# Fitting a nanobody to deoxycytidylate deaminase

Deoxycytidylate deaminase is an enzyme that converts dCMP to dUMP. The site explored here combines a helix near the start of its chain, a neighboring strand, a second helix and nearby loops. The binder is a nanobody of 118 residues.

Target sequence: MKASTVLQIAYLVSQESKCCSWKVGAVIEKNGRIISTGYNGSPAGGVNCCDYAAEQGWLLNKPKHAIIQGHKPECVSFGSTDRFVLAKEHRSAHSEWSSKNEIHAELNAILFAARNGSSIEGATMYVTLSPCPDCAKAIAQSGIKKLVYCETYDKNKPGWDDILRNAGIEVFNVPKKNLNKLNWENINEFCGE

Starting nanobody: EVQLQASGGGLVQPGGSLRLSCAASGIIFRSFLMSWYRQAPGKQREVVATISSSGLTVYQDSVEGRFTISRDMAKNTVYLQMNSLKPEDTAVYFCNALSLGYIQENYWGQGTQVTVSS

Predicted structure:
Amino acid sequence: MKASTVLQIAYLVSQESKCCSWKVGAVIEKNGRIISTGYNGSPAGGVNCCDYAAEQGWLLNKPKHAIIQGHKPECVSFGSTDRFVLAKEHRSAHSEWSSKNEIHAELNAILFAARNGSSIEGATMYVTLSPCPDCAKAIAQSGIKKLVYCETYDKNKPGWDDILRNAGIEVFNVPKKNLNKLNWENINEFCGE
Amino acid sequence: EVQLQASGGGLVQPGGSLRLSCAASGIIFRSFLMSWYRQAPGKQREVVATISSSGLTVYQDSVEGRFTISRDMAKNTVYLQMNSLKPEDTAVYFCNALSLGYIQENYWGQGTQVTVSS
Repeated sequence: MKASTVLQIAYLVSQESKCCSWKVGAVIEKNGRIISTGYNGSPAGGVNCCDYAAEQGWLLNKPKHAIIQGHKPECVSFGSTDRFVLAKEHRSAHSEWSSKNEIHAELNAILFAARNGSSIEGATMYVTLSPCPDCAKAIAQSGIKKLVYCETYDKNKPGWDDILRNAGIEVFNVPKKNLNKLNWENINEFCGE
Repeated sequence: EVQLQASGGGLVQPGGSLRLSCAASGIIFRSFLMSWYRQAPGKQREVVATISSSGLTVYQDSVEGRFTISRDMAKNTVYLQMNSLKPEDTAVYFCNALSLGYIQENYWGQGTQVTVSS
């Protein structure tokens, strides 16, 4: 099974994210089958990022007015005529809220496998955006053998992938140009200004 | 409870066509990824095509341009239109539904045999 195919499925998963910043998807595959998926978002019972950002006034296009019009303030609706984006001046406040209230795609995929009683020992994780340090630590301890990613979250924070390689995990980048089965006009990766 | 019924397999000559159907019964309140997998004798099961709830699709390279996955939301049915069939497409085909979100349920249909033989 080609890594590019599964990574493109991770992009389909990412479109379920209701985050008004990055929309990230992760897929855990073992023995030719998808075991688990994850996208970034609030845990069960938590307020969605786009709803909280709308309440705080962090979105361009005044999210309360969009709600009155009968549409949820989602970062980009499929086929929507309205587009809500996180304003640059509110990125720091959003990031602080998100660090406390949202779970990354990678960690969700690992946790959902655990909830289902599905072992991920020796599995491959495909993620649309390179993992943050906390997710890299989780992956290093998860039994994942290989990590495949597309977009780079930050330019070369020194050592972000060292913990993975030290754990014996193979790390591969698939360039976006190799993901030619997606209609990229229909994929939302980052919803900030 | 979601149950999946796959059908439409059979014997076909090279270059022929088949249409697989996967009817879902039960309540589907959540977003699902719907996929067709296949398993040839002695091989691992592999994803062939996937469709999201919003209609976005991904295909394995070996079937791109020959197979089309589609979904009829009113009938809760997913189709795999298989054109220009080749002997290497011979496999048992499985329908899969994977719910997305914080509770993940993974449903498999019974396999349906596709045989491409000259």

Numbering runs sequentially along each chain, without an antibody numbering scheme. All structures and binding outcomes here are computed, not measured. Each trial mutates the running best, initially the starting nanobody, and is compared with it.

## CDR1, CDR2 and the target's helices

Trial 1. What does V58Y do in CDR2?

Prediction: A large loss. The binder's Val58 rests against the target's Gln8, Ile9 and Leu12. Tyrosine keeps Gln8, reaches Lys181 and hydrogen-bonds to Thr5, but gives up Ile9 and Leu12. The binder's Thr50 also trades Ile9 for Leu12. The ring is probably too bulky for the hydrophobic spot that valine fills.

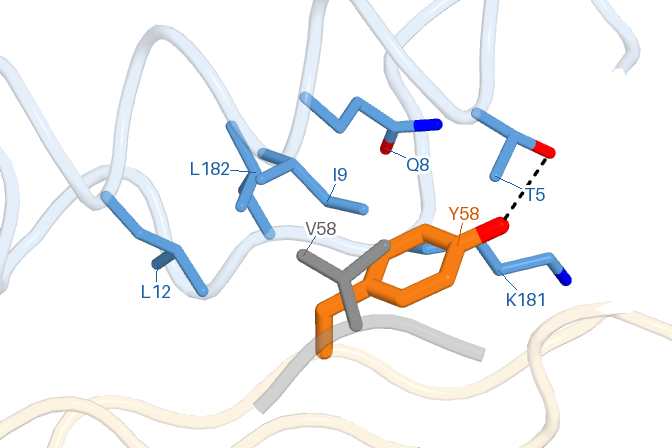
V58Y, with the old side chain in gray, the new one in orange and target residues, including Thr5, Ile9 and Leu12, in blue. In every panel, a dashed line is a polar contact in that particular model; a bond that most other predictions lack is treated as absent in the text.

Trial 2. How does L33K in CDR1 fare together with Q104F in CDR3?

Prediction: The pair scores far below the running best, and no reliable bound arrangement emerges. Lysine puts a charge where Leu33 grazes the target's hydrophobic Ile9, Leu12 and Val13. Phenylalanine cannot make the side-chain hydrogen bonds that Gln104 offers the target's Thr37. Either could be responsible.

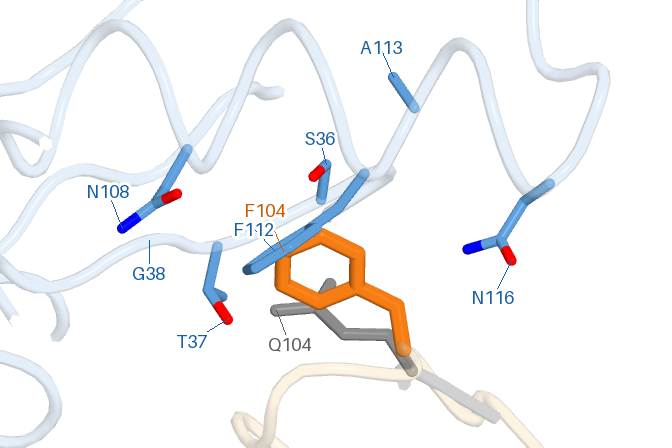
Q104F laid onto the earlier design's pose, with target residues including Ser36, Thr37 and Phe112.

Trial 3. What about L33I on its own?

Prediction: It is predicted to weaken binding greatly. Isoleucine makes firmer contact with the target's Val13 than leucine does, and the binder's Gln104 gains a hydrogen bond to Ser36. However, the binder's Ser31 loses its hydrogen bond to the target's Glu16, and Leu100 leaves the target's Thr37. Branching close to the backbone may nudge the surrounding loops.

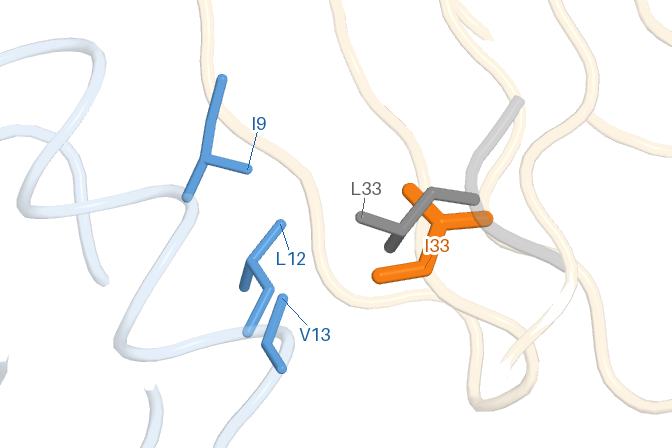
L33I beside the target's Ile9, Leu12 and Val13.

Trial 4. What happens when CDR2 takes both T50Y and S54Y?

Prediction: A loss. Tyr50 keeps threonine's contact with the target's Ile9 and adds Leu12, while Tyr54 leans on the target's Phe78, which serine only brushes. Yet the binder again loses the links from Ser31 to the target's Glu16 and from Leu100 to its Thr37. The added bulk may displace neighbors, though neither ring can be singled out.

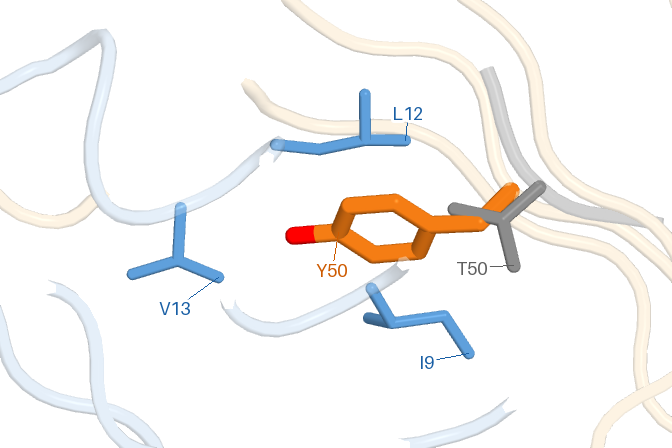
T50Y with the target's Ile9, Leu12 and Val13.

## The target's strand and the surrounding loops

Trial 5. What does L98F change in CDR3?

Prediction: It is predicted to strengthen binding, and this variant becomes the running best. Leu98 meets the target's Thr37, whereas phenylalanine lies along Ile34, Ile35, Ser36 and Thr37. A broad, flat ring seems to suit this stretch of strand. That apparently outweighs two framework losses: Tyr37's hydrogen bond to the target's Ile34 backbone and Arg45's packing against its Arg33.

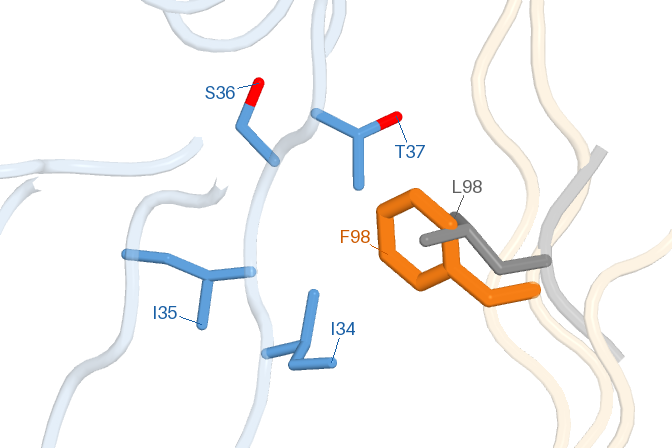
L98F along the target's Ile34, Ile35, Ser36 and Thr37.

Trial 6. How does L100E compare?

Prediction: It scores below the running best. The binder's Leu100 touches the target's Glu16 and Thr37. Glutamate lets go of Thr37 and sets its negative charge beside that of Glu16. Repulsion and lost nonpolar contact are likely causes, even though the binder's Tyr37 recovers its hydrogen bond.

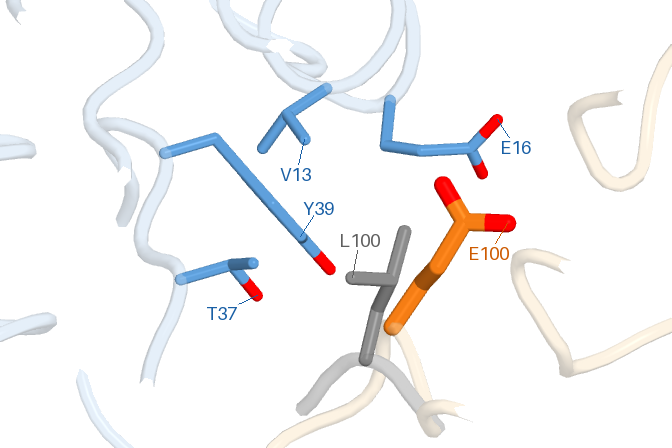
L100E among the target's Val13, Glu16, Thr37 and Tyr39.

Trial 7. What comes of combining S52W with L100S?

Prediction: A large loss, with no dependable model of the complex. The binder's Ser52 sits at the edge of the target's Leu12, where tryptophan may not fit. Serine at binder position 100 is probably too short to replace leucine against the target's Glu16 and Thr37. The trial cannot separate these effects.

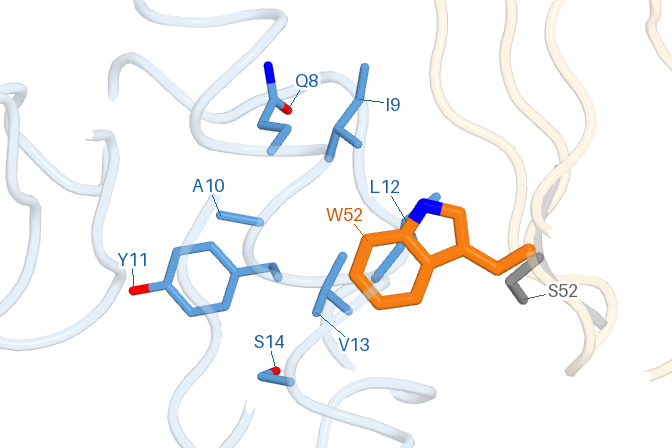
S52W laid onto the earlier design's pose, beside the target's helix from Gln8 to Ser14.

Trial 8. Where do L56W and F98L together leave the design?

Prediction: Far below the running best. The binder's Leu56 contacts the target's Leu12, Gln15, Phe78 and Asn186. Tryptophan reaches Ile187 but loses Gln15 and Phe78. Meanwhile, leucine at binder position 98 only skims the strand that phenylalanine covers. Trial 5 suggests that this reversal contributes, leaving tryptophan's share uncertain.

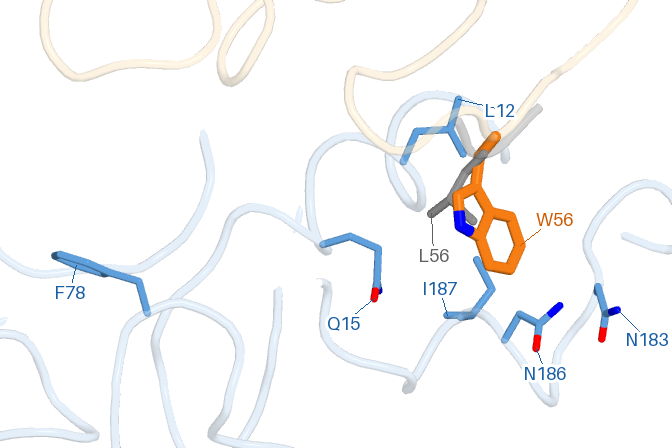
L56W with target residues including Leu12, Gln15, Phe78, Asn186 and Ile187.

Trial 9. What is the effect of Y102E in CDR3?

Prediction: Essentially no change, and Tyr102 stays. In the running best, this tyrosine hydrogen-bonds to the target's backbone from Ser42 to Ala44 and touches Phe112. Glutamate gives up those bonds, keeps Phe112 and forms a salt bridge with the target's Arg115. The two sets of interactions appear to be of similar worth.

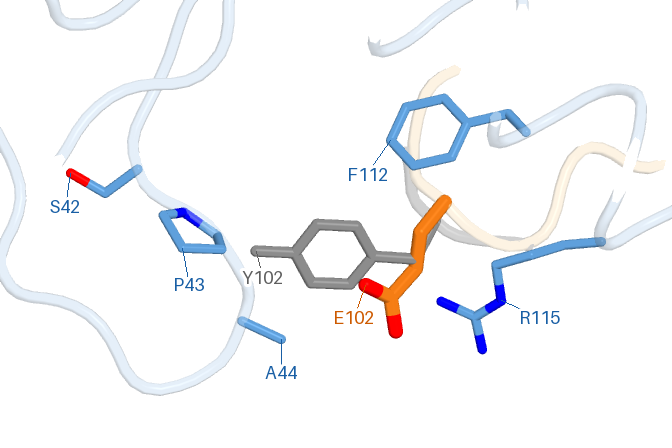
Y102E with the target's Ser42, Pro43, Ala44, Phe112 and Arg115.

Trial 10. How do F98S and G101F work as a pair?

Prediction: They are predicted to weaken binding sharply, and the nanobody's placement becomes uncertain. Serine removes the ring that covers the target's strand from Ile34 to Thr37. Phenylalanine adds bulk where the binder's Gly101 just reaches the target's Phe112. Losing Phe98 is a plausible cause, but crowding at position 101 could matter too.

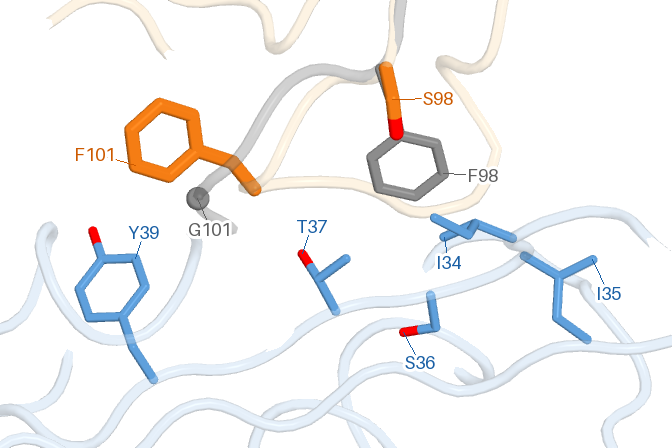
F98S and G101F laid onto the earlier design's pose, with the target's Ile34 to Thr37 and Tyr39.

## CDR2 and the tip of CDR3

Trial 11. What does V58L do?

Prediction: A large loss. Like valine, leucine touches the target's Gln8, Ile9 and Leu182, but it exchanges Leu12 for Lys181. The binder's Thr50 also parts from the target's Ile9. Tyrosine in trial 1 gives up both of these contacts too, suggesting that position 58 needs valine's compact shape and that hydrophobicity is not enough.

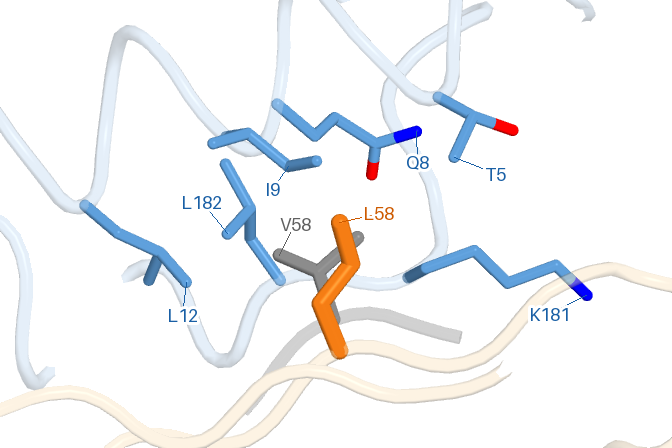
V58L among target residues including Gln8, Ile9, Leu12, Lys181 and Leu182.

Trial 12. What follows from G101D with I103R?

Prediction: A gain, and both mutations join Phe98 in the running best. Asp101, like glycine, hardly engages the target's Phe112. Ile103 only grazes the target's Arg115, whereas Arg103 uses its backbone to hydrogen-bond to Asn116, a bond that the binder's Gln104 gives up. The binder's Tyr102 shifts from the target's Ala44 toward Arg115, and Gln104 settles against Thr37. Neither new charge forms a salt bridge with the target, so the benefit may come from reseating the loop. Neither mutation can take the credit alone.

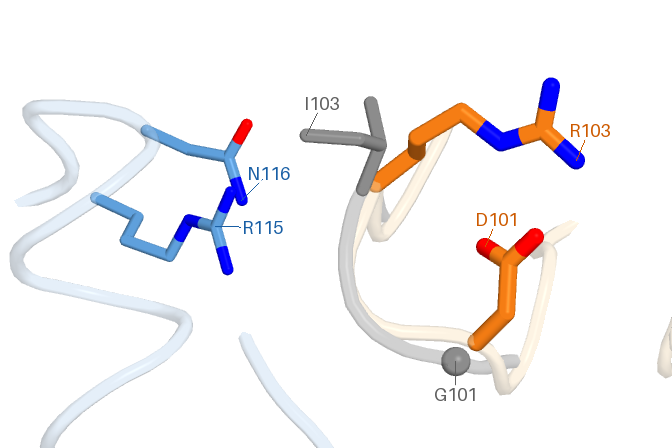
I103R and G101D near the target's Arg115 and Asn116.

Trial 13. How does the design respond to L56V plus D101H?

Prediction: It scores far below the running best. Val56 keeps the target's Leu12 and Asn186 but falls short of Gln15. His101 finds no lasting partner, where aspartate at least brushes the target's Phe112. The binder also loses Gln44's hydrogen bond to the target's Asn31 backbone and Gln104's packing against Thr37. Reduced reach and an altered loop could both contribute.

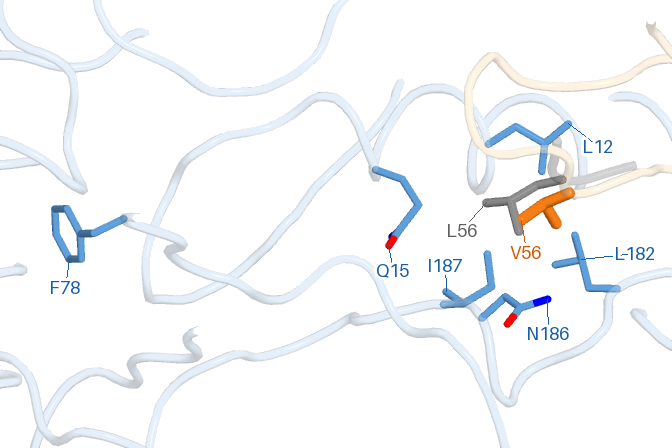
L56V with target residues including Leu12, Gln15 and Asn186.

Trial 14. What about R30S in CDR1 alongside Y102P?

Prediction: The pair is predicted to weaken binding. Binder position 30 makes no persistent contact as either arginine or serine. Pro102 keeps the target's Phe112 but loses Arg115, and the binder's Gln104 drops its hydrogen bond to Ser36. Proline's constrained backbone makes it the likelier cause, although an indirect effect of R30S remains possible.

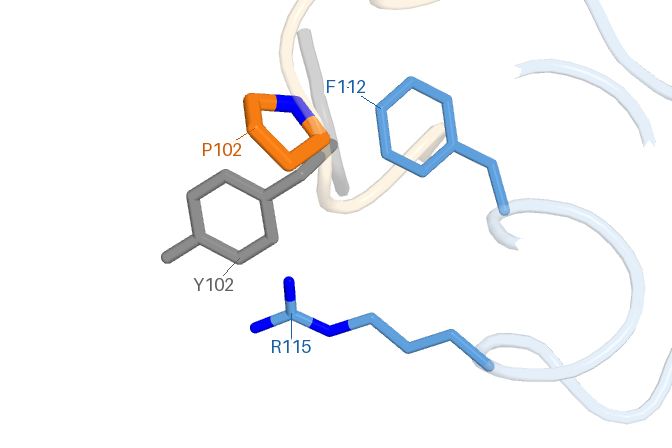
Y102P beside the target's Phe112 and Arg115.

## Between the target's strand and helices

Trial 15. What does Q104W do?

Prediction: It scores below the running best. The binder's Gln104 hydrogen-bonds to the target's Ser36 and to both the side chain and backbone of Thr37. Tryptophan surrenders these bonds, lies against Phe112 and Arg115, and makes a backbone hydrogen bond to Asn116. The strand's polar groups seem better served by an amide, which can both donate and accept hydrogen bonds.

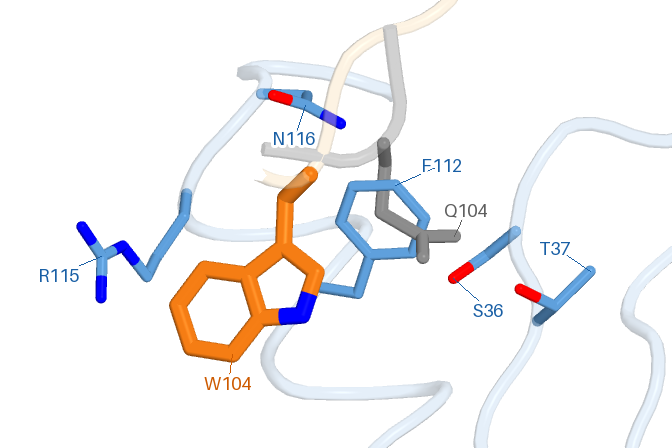
Q104W with the target's Ser36, Thr37, Phe112, Arg115 and Asn116.

Trial 16. How does L56I fare with Y102P?

Prediction: A large loss. Ile56 holds the target's Leu12 and Asn186 but misses Gln15, and Pro102 again lacks Arg115. The binder's Val58 also leaves the target's Leu182, and Leu100 leaves Thr37. The drop exceeds that of trial 14, hinting that isoleucine adds a cost of its own, though the comparison is confounded by R30S.

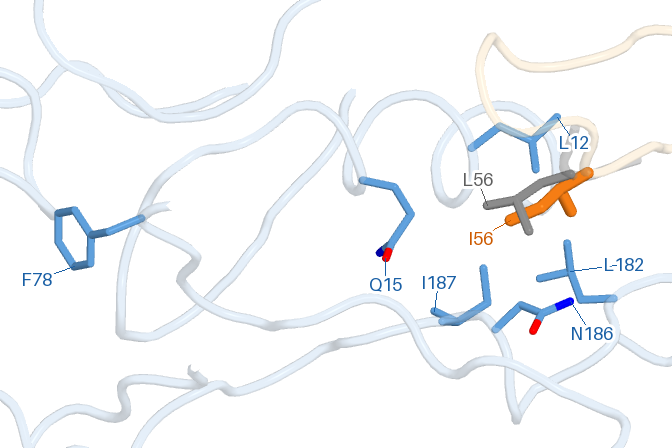
L56I with target residues including Leu12, Gln15, Leu182 and Asn186.

Trial 17. What difference does Y59V make in CDR2?

Prediction: It scores about level with the running best, which keeps Tyr59. Tyrosine makes only glancing contact with the target's Thr5 and Lys181, and valine with Lys181 alone. This peripheral position seems to contribute little either way.

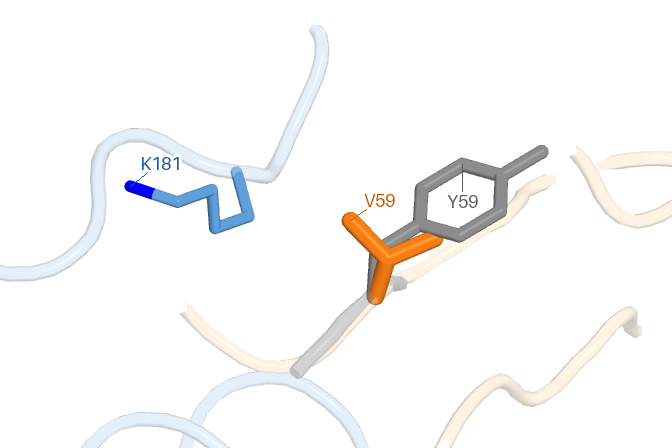
Y59V near the target's Lys181.

## The whole interface

The best design overall comes from trial 12 and carries L98F, G101D and I103R. It scores far above the starting nanobody in predicted binding, and its interface is modelled with confidence.

Final nanobody: EVQLQASGGGLVQPGGSLRLSCAASGIIFRSFLMSWYRQAPGKQREVVATISSSGLTVYQDSVEGRFTISRDMAKNTVYLQMNSLKPEDTAVYFCNAFSLDYRQENYWGQGTQVTVSS

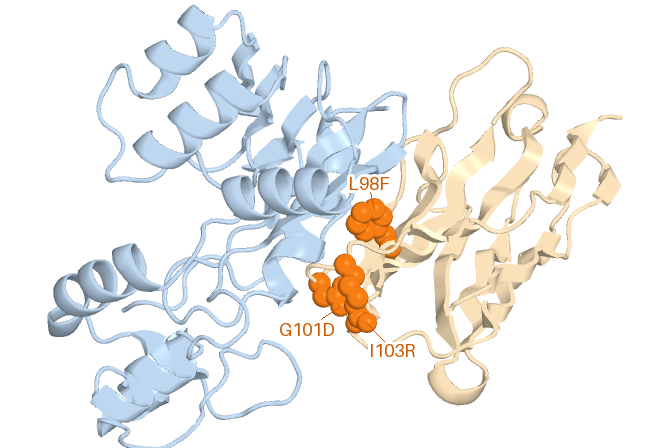
The final complex, with the target in pale blue, the binder in pale orange and side chains that differ from the start as orange spheres.

Against the target's helix around Ile9 and Leu12, the predictions favor closely fitted aliphatic side chains. Binder position 58 does best with compact valine. Leu56 reaches the target's Gln15, which every replacement tried misses, although each comes with a second mutation. Leucine is also preferred at binder position 33.

Along the target's strand, they favor an aromatic ring at binder position 98, a nonpolar Leu100, and Gln104's hydrogen bonds to Ser36 and Thr37. Near the target's Phe112, Arg115 and Asn116, the binder's Asp101 and Arg103 are favored as a pair. Position 102 accepts tyrosine or, before that pair is added, glutamate. The binder's Asp61 and Glu64 form salt bridges with the target's Lys181, and Asp61 also with Lys2, but no trial tests their worth.

The predictions argue against larger side chains at binder position 58, a negative charge beside the target's Glu16, and trading Gln104's amide for a ring. Proline at binder position 102 and added bulk at positions 50, 52 and 54 also look unfavorable, on the weaker evidence of paired mutations.